Fitting a minibinder to a mixed polar and hydrophobic site

The site on the target, UPF0102 protein BCL67_101168 from Actinomycetes, poses a problem of mixed chemistry: hydrophobic helix surfaces lie among arginines, glutamates and serine-rich loops. A binder has to cover the greasy parts while compensating any polar group that it shields from water. Here a 64-residue minibinder meets the site with two helices. All the structures and binding effects described are computed, with none measured in a laboratory.

Target sequence: MRAKDVTGIVGEEIAAEYLSRQGHQVLERRWRGARGELDLITRDGAQLVAVEVKTRRGTGYGHPFEAITGPKLARLHRLLLEYCAAEHRMHDQRRVDVVAVVLSGSSAAHSAEHLIRGLEHLKDVG

Starting binder sequence: MTAEEVVEEILRLARIIVGFLRMLGENGGKLSPKNRKKLDEATQEFFRLFDLLEEMDEEEERNQ

Predicted starting complex, target first:
Amino acid sequence: MRAKDVTGIVGEEIAAEYLSRQGHQVLERRWRGARGELDLITRDGAQLVAVEVKTRRGTGYGHPFEAITGPKLARLHRLLLEYCAAEHRMHDQRRVDVVAVVLSGSSAAHSAEHLIRGLEHLKDVG
Amino acid sequence: MTAEEVVEEILRLARIIVGFLRMLGENGGKLSPKNRKKLDEATQEFFRLFDLLEEMDEEEERNQ
């Protein structure tokens, strides 16, 4: 497993904690459907949420995360519907969120207060 | 350590760090001195191992 893959997994743990503090219930991590995987599945009140987590390490200044493409968004919705069918949750409302996480770059940032340089939560991206 | 062992330890440390950050949020930003020490130690080791993993990836690439 490469360091970039570990970065993504660490970002998912941070996103899960953030969402829990926002009142979400985390239902699944890295849920595999037939044709892909959802990073997180949560419940926010009456809604089931597929959460796409975008993570990188670095200084974080000035380099934006890429927007979710239409085909990617459609795939996330299909996977969440598949989850609903598998878990008998077809009457739940569904949405897709994005959580963007920027982690501190090097070991020079040795304090927990500096682990997360930025976090942005985009609700219901389409 | 193998790369797999380094990865597993990084992830274990990440869960510890996140757990303490949850405690901070729940307890109004307070941790006992003992828990603060554990958090700082886990954070230092996390970054050390992450740097080690990146070095292992670079070394693997050079050997191809």

Each variant is made from the best design so far and compared with it. Mutations are always in the binder, and target residues are identified as such.

Q: Binder Asp57, in helix 2, rests against target Arg2 and hydrogen-bonds to the backbone of target Ala3. Does D57I make this a better binder?

A: No, it is predicted to be far worse. No reliable bound arrangement emerges, so the new contacts are unknown. Isoleucine's side chain cannot accept a hydrogen bond or complement arginine's charge, which probably explains the loss.

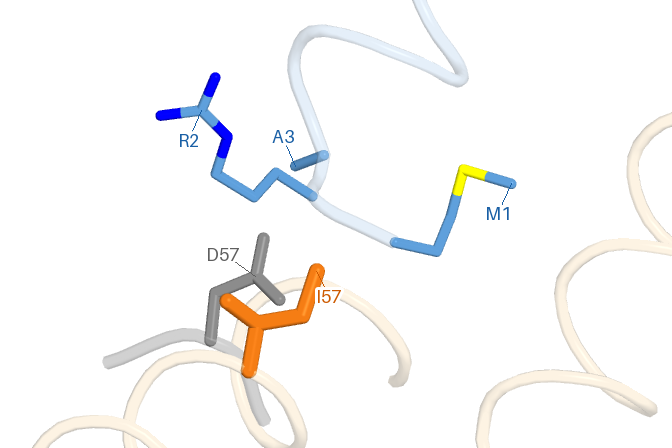
D57I is shown with the old side chain in gray, the new one in orange, and target Met1, Arg2 and Ala3 in blue. The close-ups each come from a single predicted structure, whose polar contacts are dashed; the discussion ignores those that don't recur across predictions.

Q: Binder Ala14 in helix 1 touches target Val10, while Leu53 in helix 2 touches target Ala3 and Val6. What is the expected outcome of A14R+L53M?

A: Probably much weaker binding. The binder can no longer be placed with confidence. A long, charged arginine may not fit where alanine meets valine, though the methionine could also contribute.

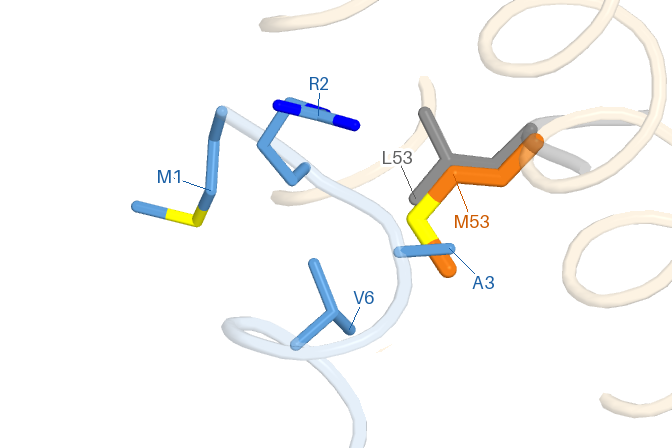
L53M is shown with target Met1, Arg2, Ala3 and Val6.

Q: Binder Phe47, in helix 2, lies against target Ser104, Ser106, Ser107, Ala109 and Leu115. Is the F47H variant worse at binding than the best design so far?

A: No, it is predicted to be far better, and F47H is carried forward. His47 hydrogen-bonds to target Arg57 and contacts target Ser104, Gly105 and Ser106. Binder Asp51 gains a hydrogen bond to target Ser106, and binder Glu60 replaces Glu61 in a salt bridge with target Arg2. A polar side chain likely suits this hydroxyl-rich loop better than phenylalanine does.

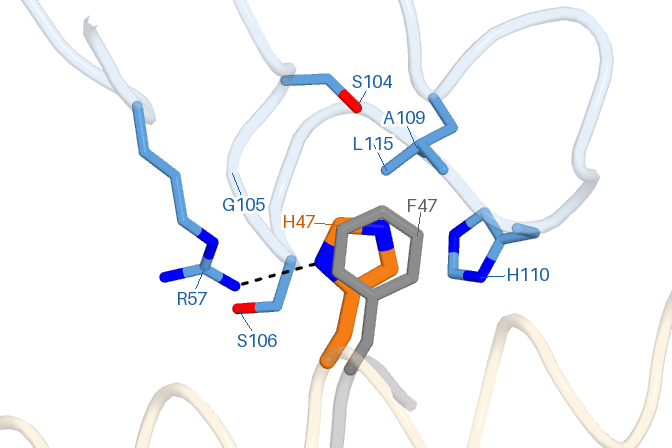
F47H is shown with target Arg57, Ser104, Gly105, Ser106 and Leu115.

Q: Binder Glu60, in helix 2, now lies against target Arg2 and pairs with its charge. How does E60Y affect affinity?

A: There is no discernible effect on predicted affinity, so Glu60 stays. Tyrosine keeps the contact without the salt bridge, suggesting that this charge pair is dispensable.

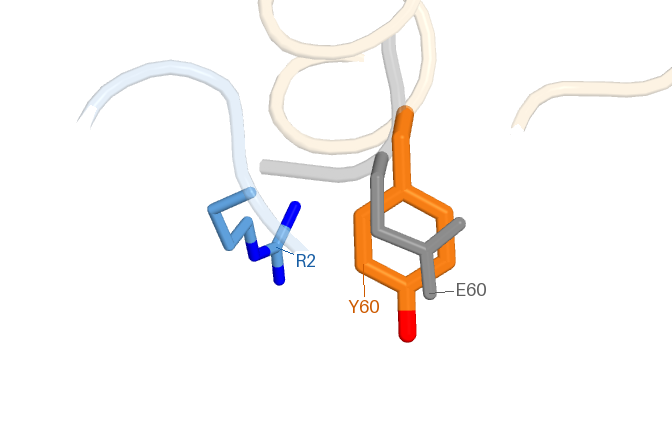
E60Y is shown with target Arg2.

Q: In helix 1, binder Val18 touches target Glu13 and Glu17, and binder Leu21 touches target Ile116. Does the V18A+L21K variant hold on more tightly?

A: Seemingly not; its modelled grip loosens greatly. Ala18 reaches only target Glu17, Lys21 still meets target Ile116, and binder His47 loses its hydrogen bond to target Arg57. Reduced packing and a charge beside a hydrophobic residue are both plausible costs, but their shares cannot be separated.

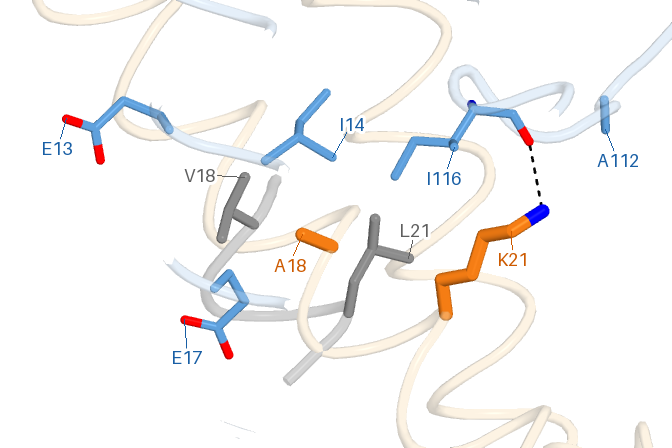
V18A+L21K is shown with target Glu13, Ile14, Glu17, Ala112 and Ile116.

Q: Binder Phe50, in helix 2, nestles against target Ala3, Val6, Thr7 and Arg57. Does F50Y improve the binder?

A: No, predicted binding is worse. Tyr50 hydrogen-bonds to the side chain and backbone of target Thr7 and still touches target Arg57, but leaves target Ala3 and Val6. The new bonds apparently do not repay the lost hydrophobic contact.

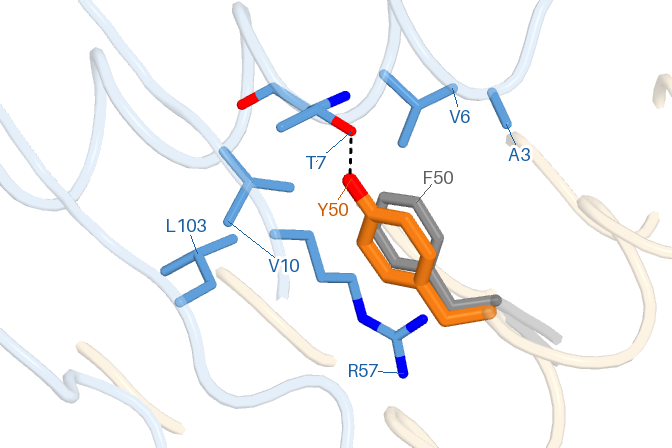
F50Y is shown with target Ala3, Val6, Thr7 and Arg57.

Q: Binder Ile17 in helix 1 contacts target Leu115, while Asp40 in helix 2 grazes target Ser111 and Ala112. What is expected of I17S+D40G?

A: Probably diminished binding. Ser17 meets target Leu115 and Ile116, and Gly40 just brushes target Glu113. Contacts shift along helix 1, with binder Val7 and Ile10 losing target Val6. Serine may be a poor partner for hydrophobic neighbours, and glycine may destabilize helix 2.

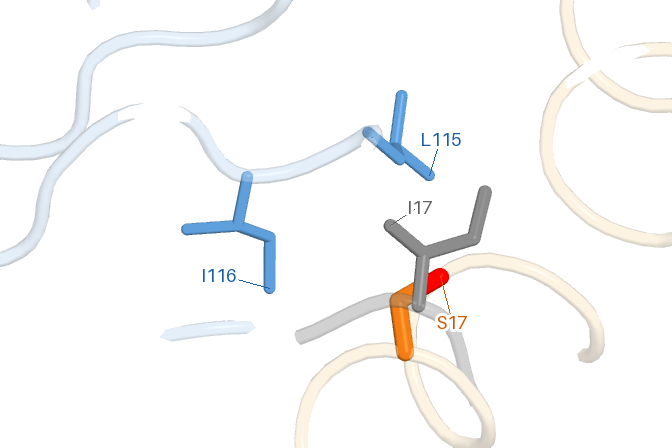
I17S is shown with target Leu115 and Ile116, with the old binder superimposed on the new pose.

Q: In helix 2, binder Leu53 touches target Ala3 and Val6, and binder Glu54 forms a salt bridge with target Arg57. Is L53F+E54V worse at binding than the best design so far?

A: Yes, far worse in the prediction. Phe53 keeps both contacts and adds target Arg2, but Val54 hardly reaches the target. Binder Val7 and Ile10 lose target Met1 and Val6, respectively. The missing salt bridge, crowding by the larger ring, or both may be responsible.

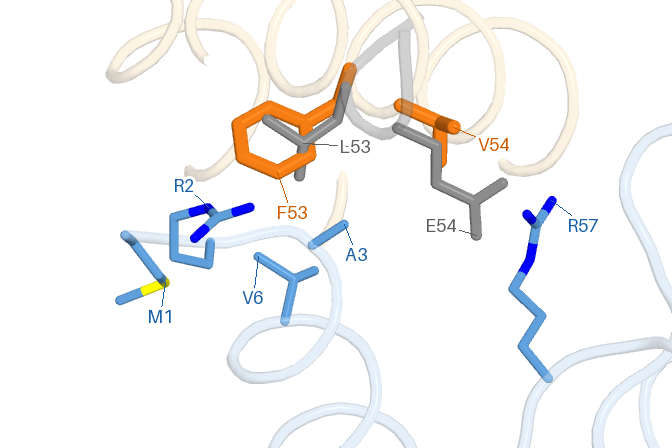
L53F+E54V is shown with target Arg2, Ala3, Val6 and Arg57.

Q: Binder Asp40 skims target Ser111 and Ala112, while binder His47 hydrogen-bonds to target Arg57 and lies along the target's Ser104 to Ser106 loop. What does D40W+H47K do to affinity?

A: Computed affinity is about the same, and neither mutation is kept. Trp40 and Lys47 make only glancing contacts. Unless the two changes offset each other, polarity at position 47 may matter more than histidine's particular contacts.

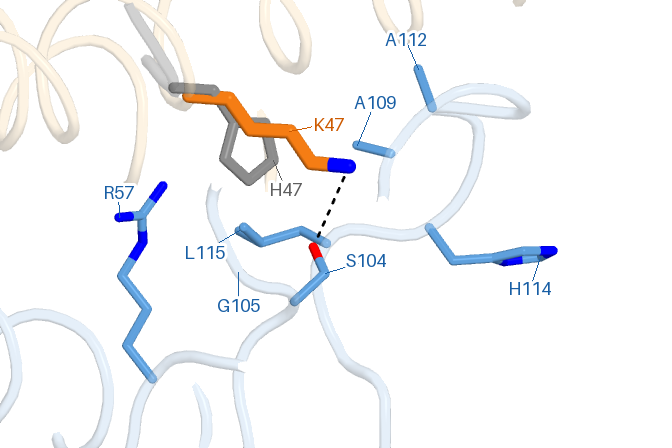
H47K is shown with target Arg57, Ser104, Ala112 and His114.

Q: Binder Val7, in helix 1, sits against target Met1 and Val6. Does the V7L variant grip the target more tightly?

A: Seemingly not; its predicted hold is much looser. Leucine touches the same residues, so the contacts do not explain the result. There may be too little room for a larger side chain.

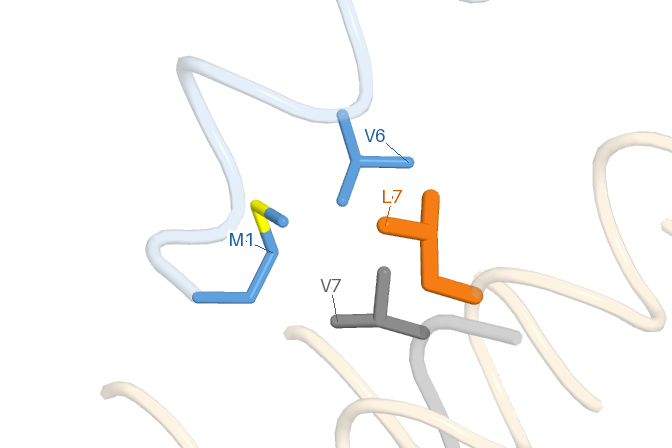
V7L is shown with target Met1 and Val6.

Q: Binder Asp57 now forms a salt bridge with target Arg2 as well as its hydrogen bond to the backbone of target Ala3. Does D57E make a better binder?

A: No, it is predicted to be no different, and Asp57 stays. Glutamate preserves both interactions. Set beside the isoleucine result, this suggests that the carboxylate matters more than side-chain length.

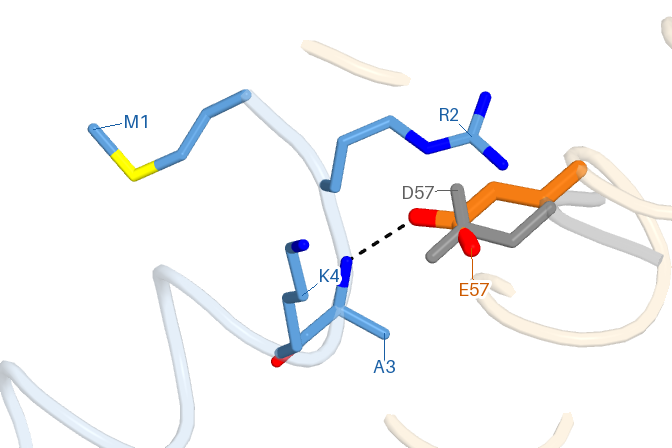
D57E is shown with target Met1, Arg2, Ala3 and Lys4.

Q: Binder Glu60 pairs with target Arg2. What binding outcome is expected from E60D?

A: Probably unchanged binding, so the mutation is not kept. The shorter Asp60 has no lasting target contact, and salt bridges from binder Arg22 to target Glu17 and from binder Asp57 to target Arg2 also disappear. As with tyrosine, position 60 appears tolerant.

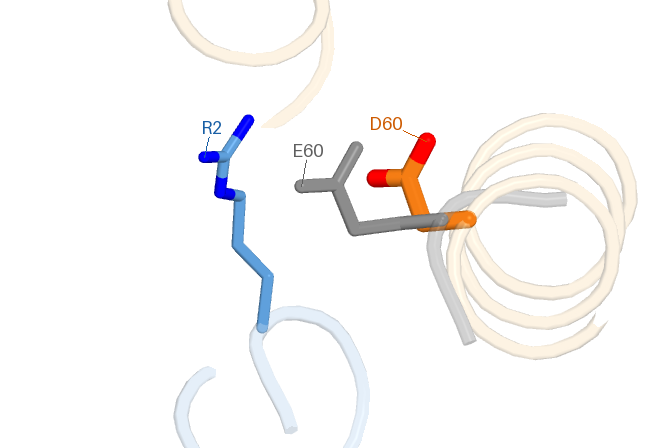
E60D is shown with target Arg2.

Q: Binder His47 hydrogen-bonds to target Arg57 and touches target Ser104, Gly105 and Ser106. Is H47E worse at binding than the best design so far?

A: No, the two are comparable in the prediction, and His47 stays. Glu47 forms a salt bridge with target Arg57 and a hydrogen bond to target Ser104, while binder Asp57 and Glu60 lose their bridges to target Arg2. This position seems to accept varied polar side chains.

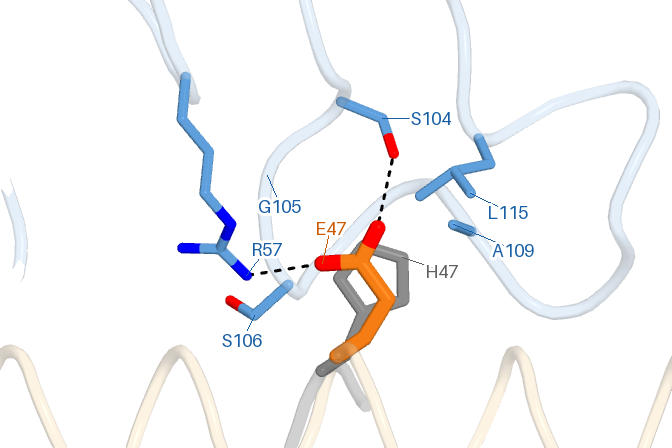
H47E is shown with target Arg57, Ser104, Gly105 and Ser106.

Q: Binder Val7 contacts target Met1 and Val6. What effect does V7A have on affinity?

A: Predicted affinity increases, and V7A is carried forward alongside F47H. Ala7 touches only target Met1, while binder Leu11 gains contact with target Met1 and Val6. A smaller residue probably lets helix 1 settle more snugly, consistent with the poor result for leucine at position 7.

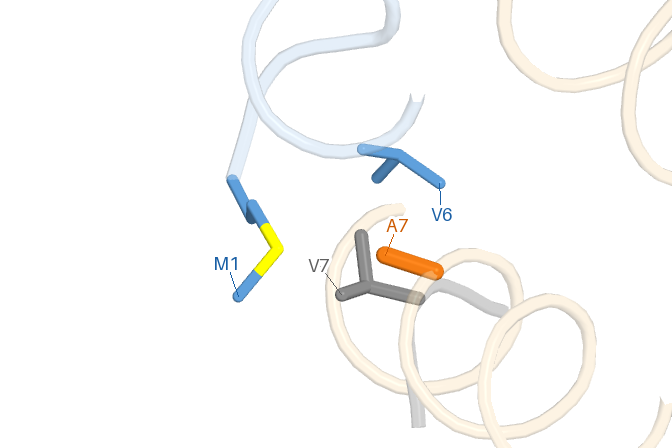
V7A is shown with target Met1 and Val6.

Q: Binder Leu39 and Glu61, both in helix 2, have no persistent target contact in the best design so far. Does L39S+E61D hold on more tightly?

A: Seemingly yes; the modelled grip tightens, and both mutations are kept. Ser39 grazes target Ala112, Asp61 forms a salt bridge with target Arg2, and binder Leu21 gains contact with target Ile116. The charge pair or the adjusted packing may help, but neither mutation can be credited alone.

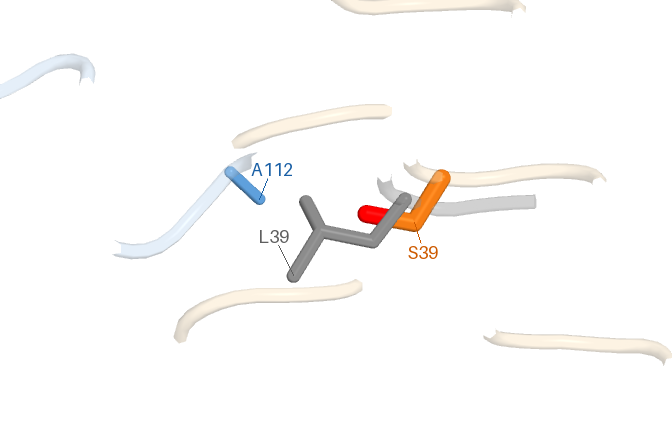
L39S is shown with target Ala112.

Q: Binder Leu24 in helix 1 touches target Glu113, and binder Phe50 covers target Ala3, Val6, Thr7 and Arg57. Does L24E+F50D make this a better binder?

A: No, it is predicted to be far worse. Glu24 loses steady contact, and Asp50 retains only target Arg57, now with a salt bridge. Binder Ile17 and Leu21 also lose packing. Removing the aromatic ring is a likely cost, and repulsion between binder Glu24 and target Glu113 may be another.

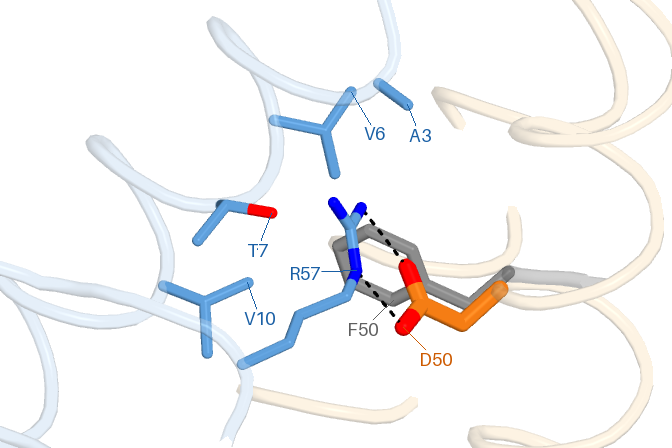
F50D is shown with target Ala3, Val6, Thr7, Val10 and Arg57.

Q: Binder Arg36, in helix 2, forms a salt bridge with target Glu113. What is the expected outcome of R36K?

A: Probably unchanged binding, and Arg36 stays. Lysine makes the same bridge, so either positive side chain seems adequate.

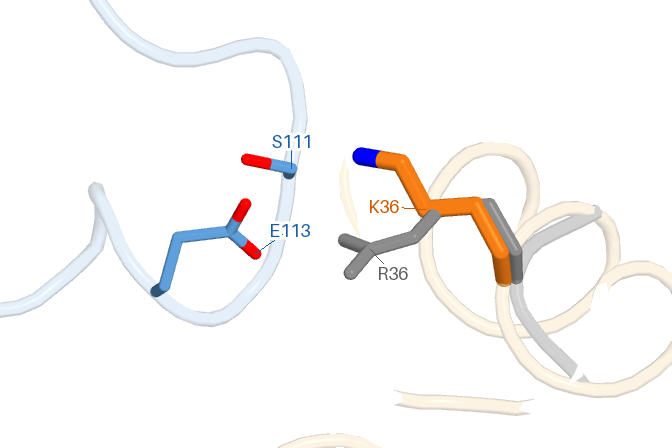
R36K is shown with target Ser111 and Glu113.

The best design overall carries V7A+L39S+F47H+E61D. It is predicted to bind far better than the starting design, and its interface is modelled with confidence.

Final binder sequence: MTAEEVAEEILRLARIIVGFLRMLGENGGKLSPKNRKKSDEATQEFHRLFDLLEEMDEEEDRNQ

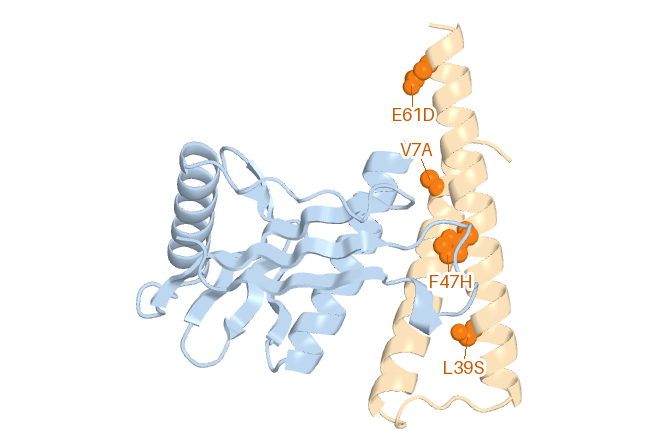
The final complex is shown with the target in pale blue, the binder in pale orange, and the side chains of V7A+L39S+F47H+E61D as orange spheres.

For this target, the predictions favor a closely fitted hydrophobic centre with polar partners around it. Binder Ile10, Leu11, Ala14, Phe46, Phe50 and Leu53 cover the target helix around Val6 and Val10, with phenylalanine preferred to tyrosine at binder position 50 and a small alanine preferred at position 7. Binder Ile17, Val18, Leu21 and Leu24 extend the packing, although the case for keeping them rests on paired mutations.

Around that centre, the predictions favor a polar residue at binder position 47, facing the target's serine-rich loop, and a carboxylate at binder position 57 for the backbone of target Ala3. Binder Asp51 and Glu54 pair with target Arg57, and either arginine or lysine at binder position 36 pairs with target Glu113. Binder Ser39 and Asp61 are favored together, while position 60 is permissive. The changes to avoid in the binder are added bulk at position 7, a hydrophobic residue at 47 or 57 and, with less certainty, charges within the hydrophobic contacts or loss of the acid at 54.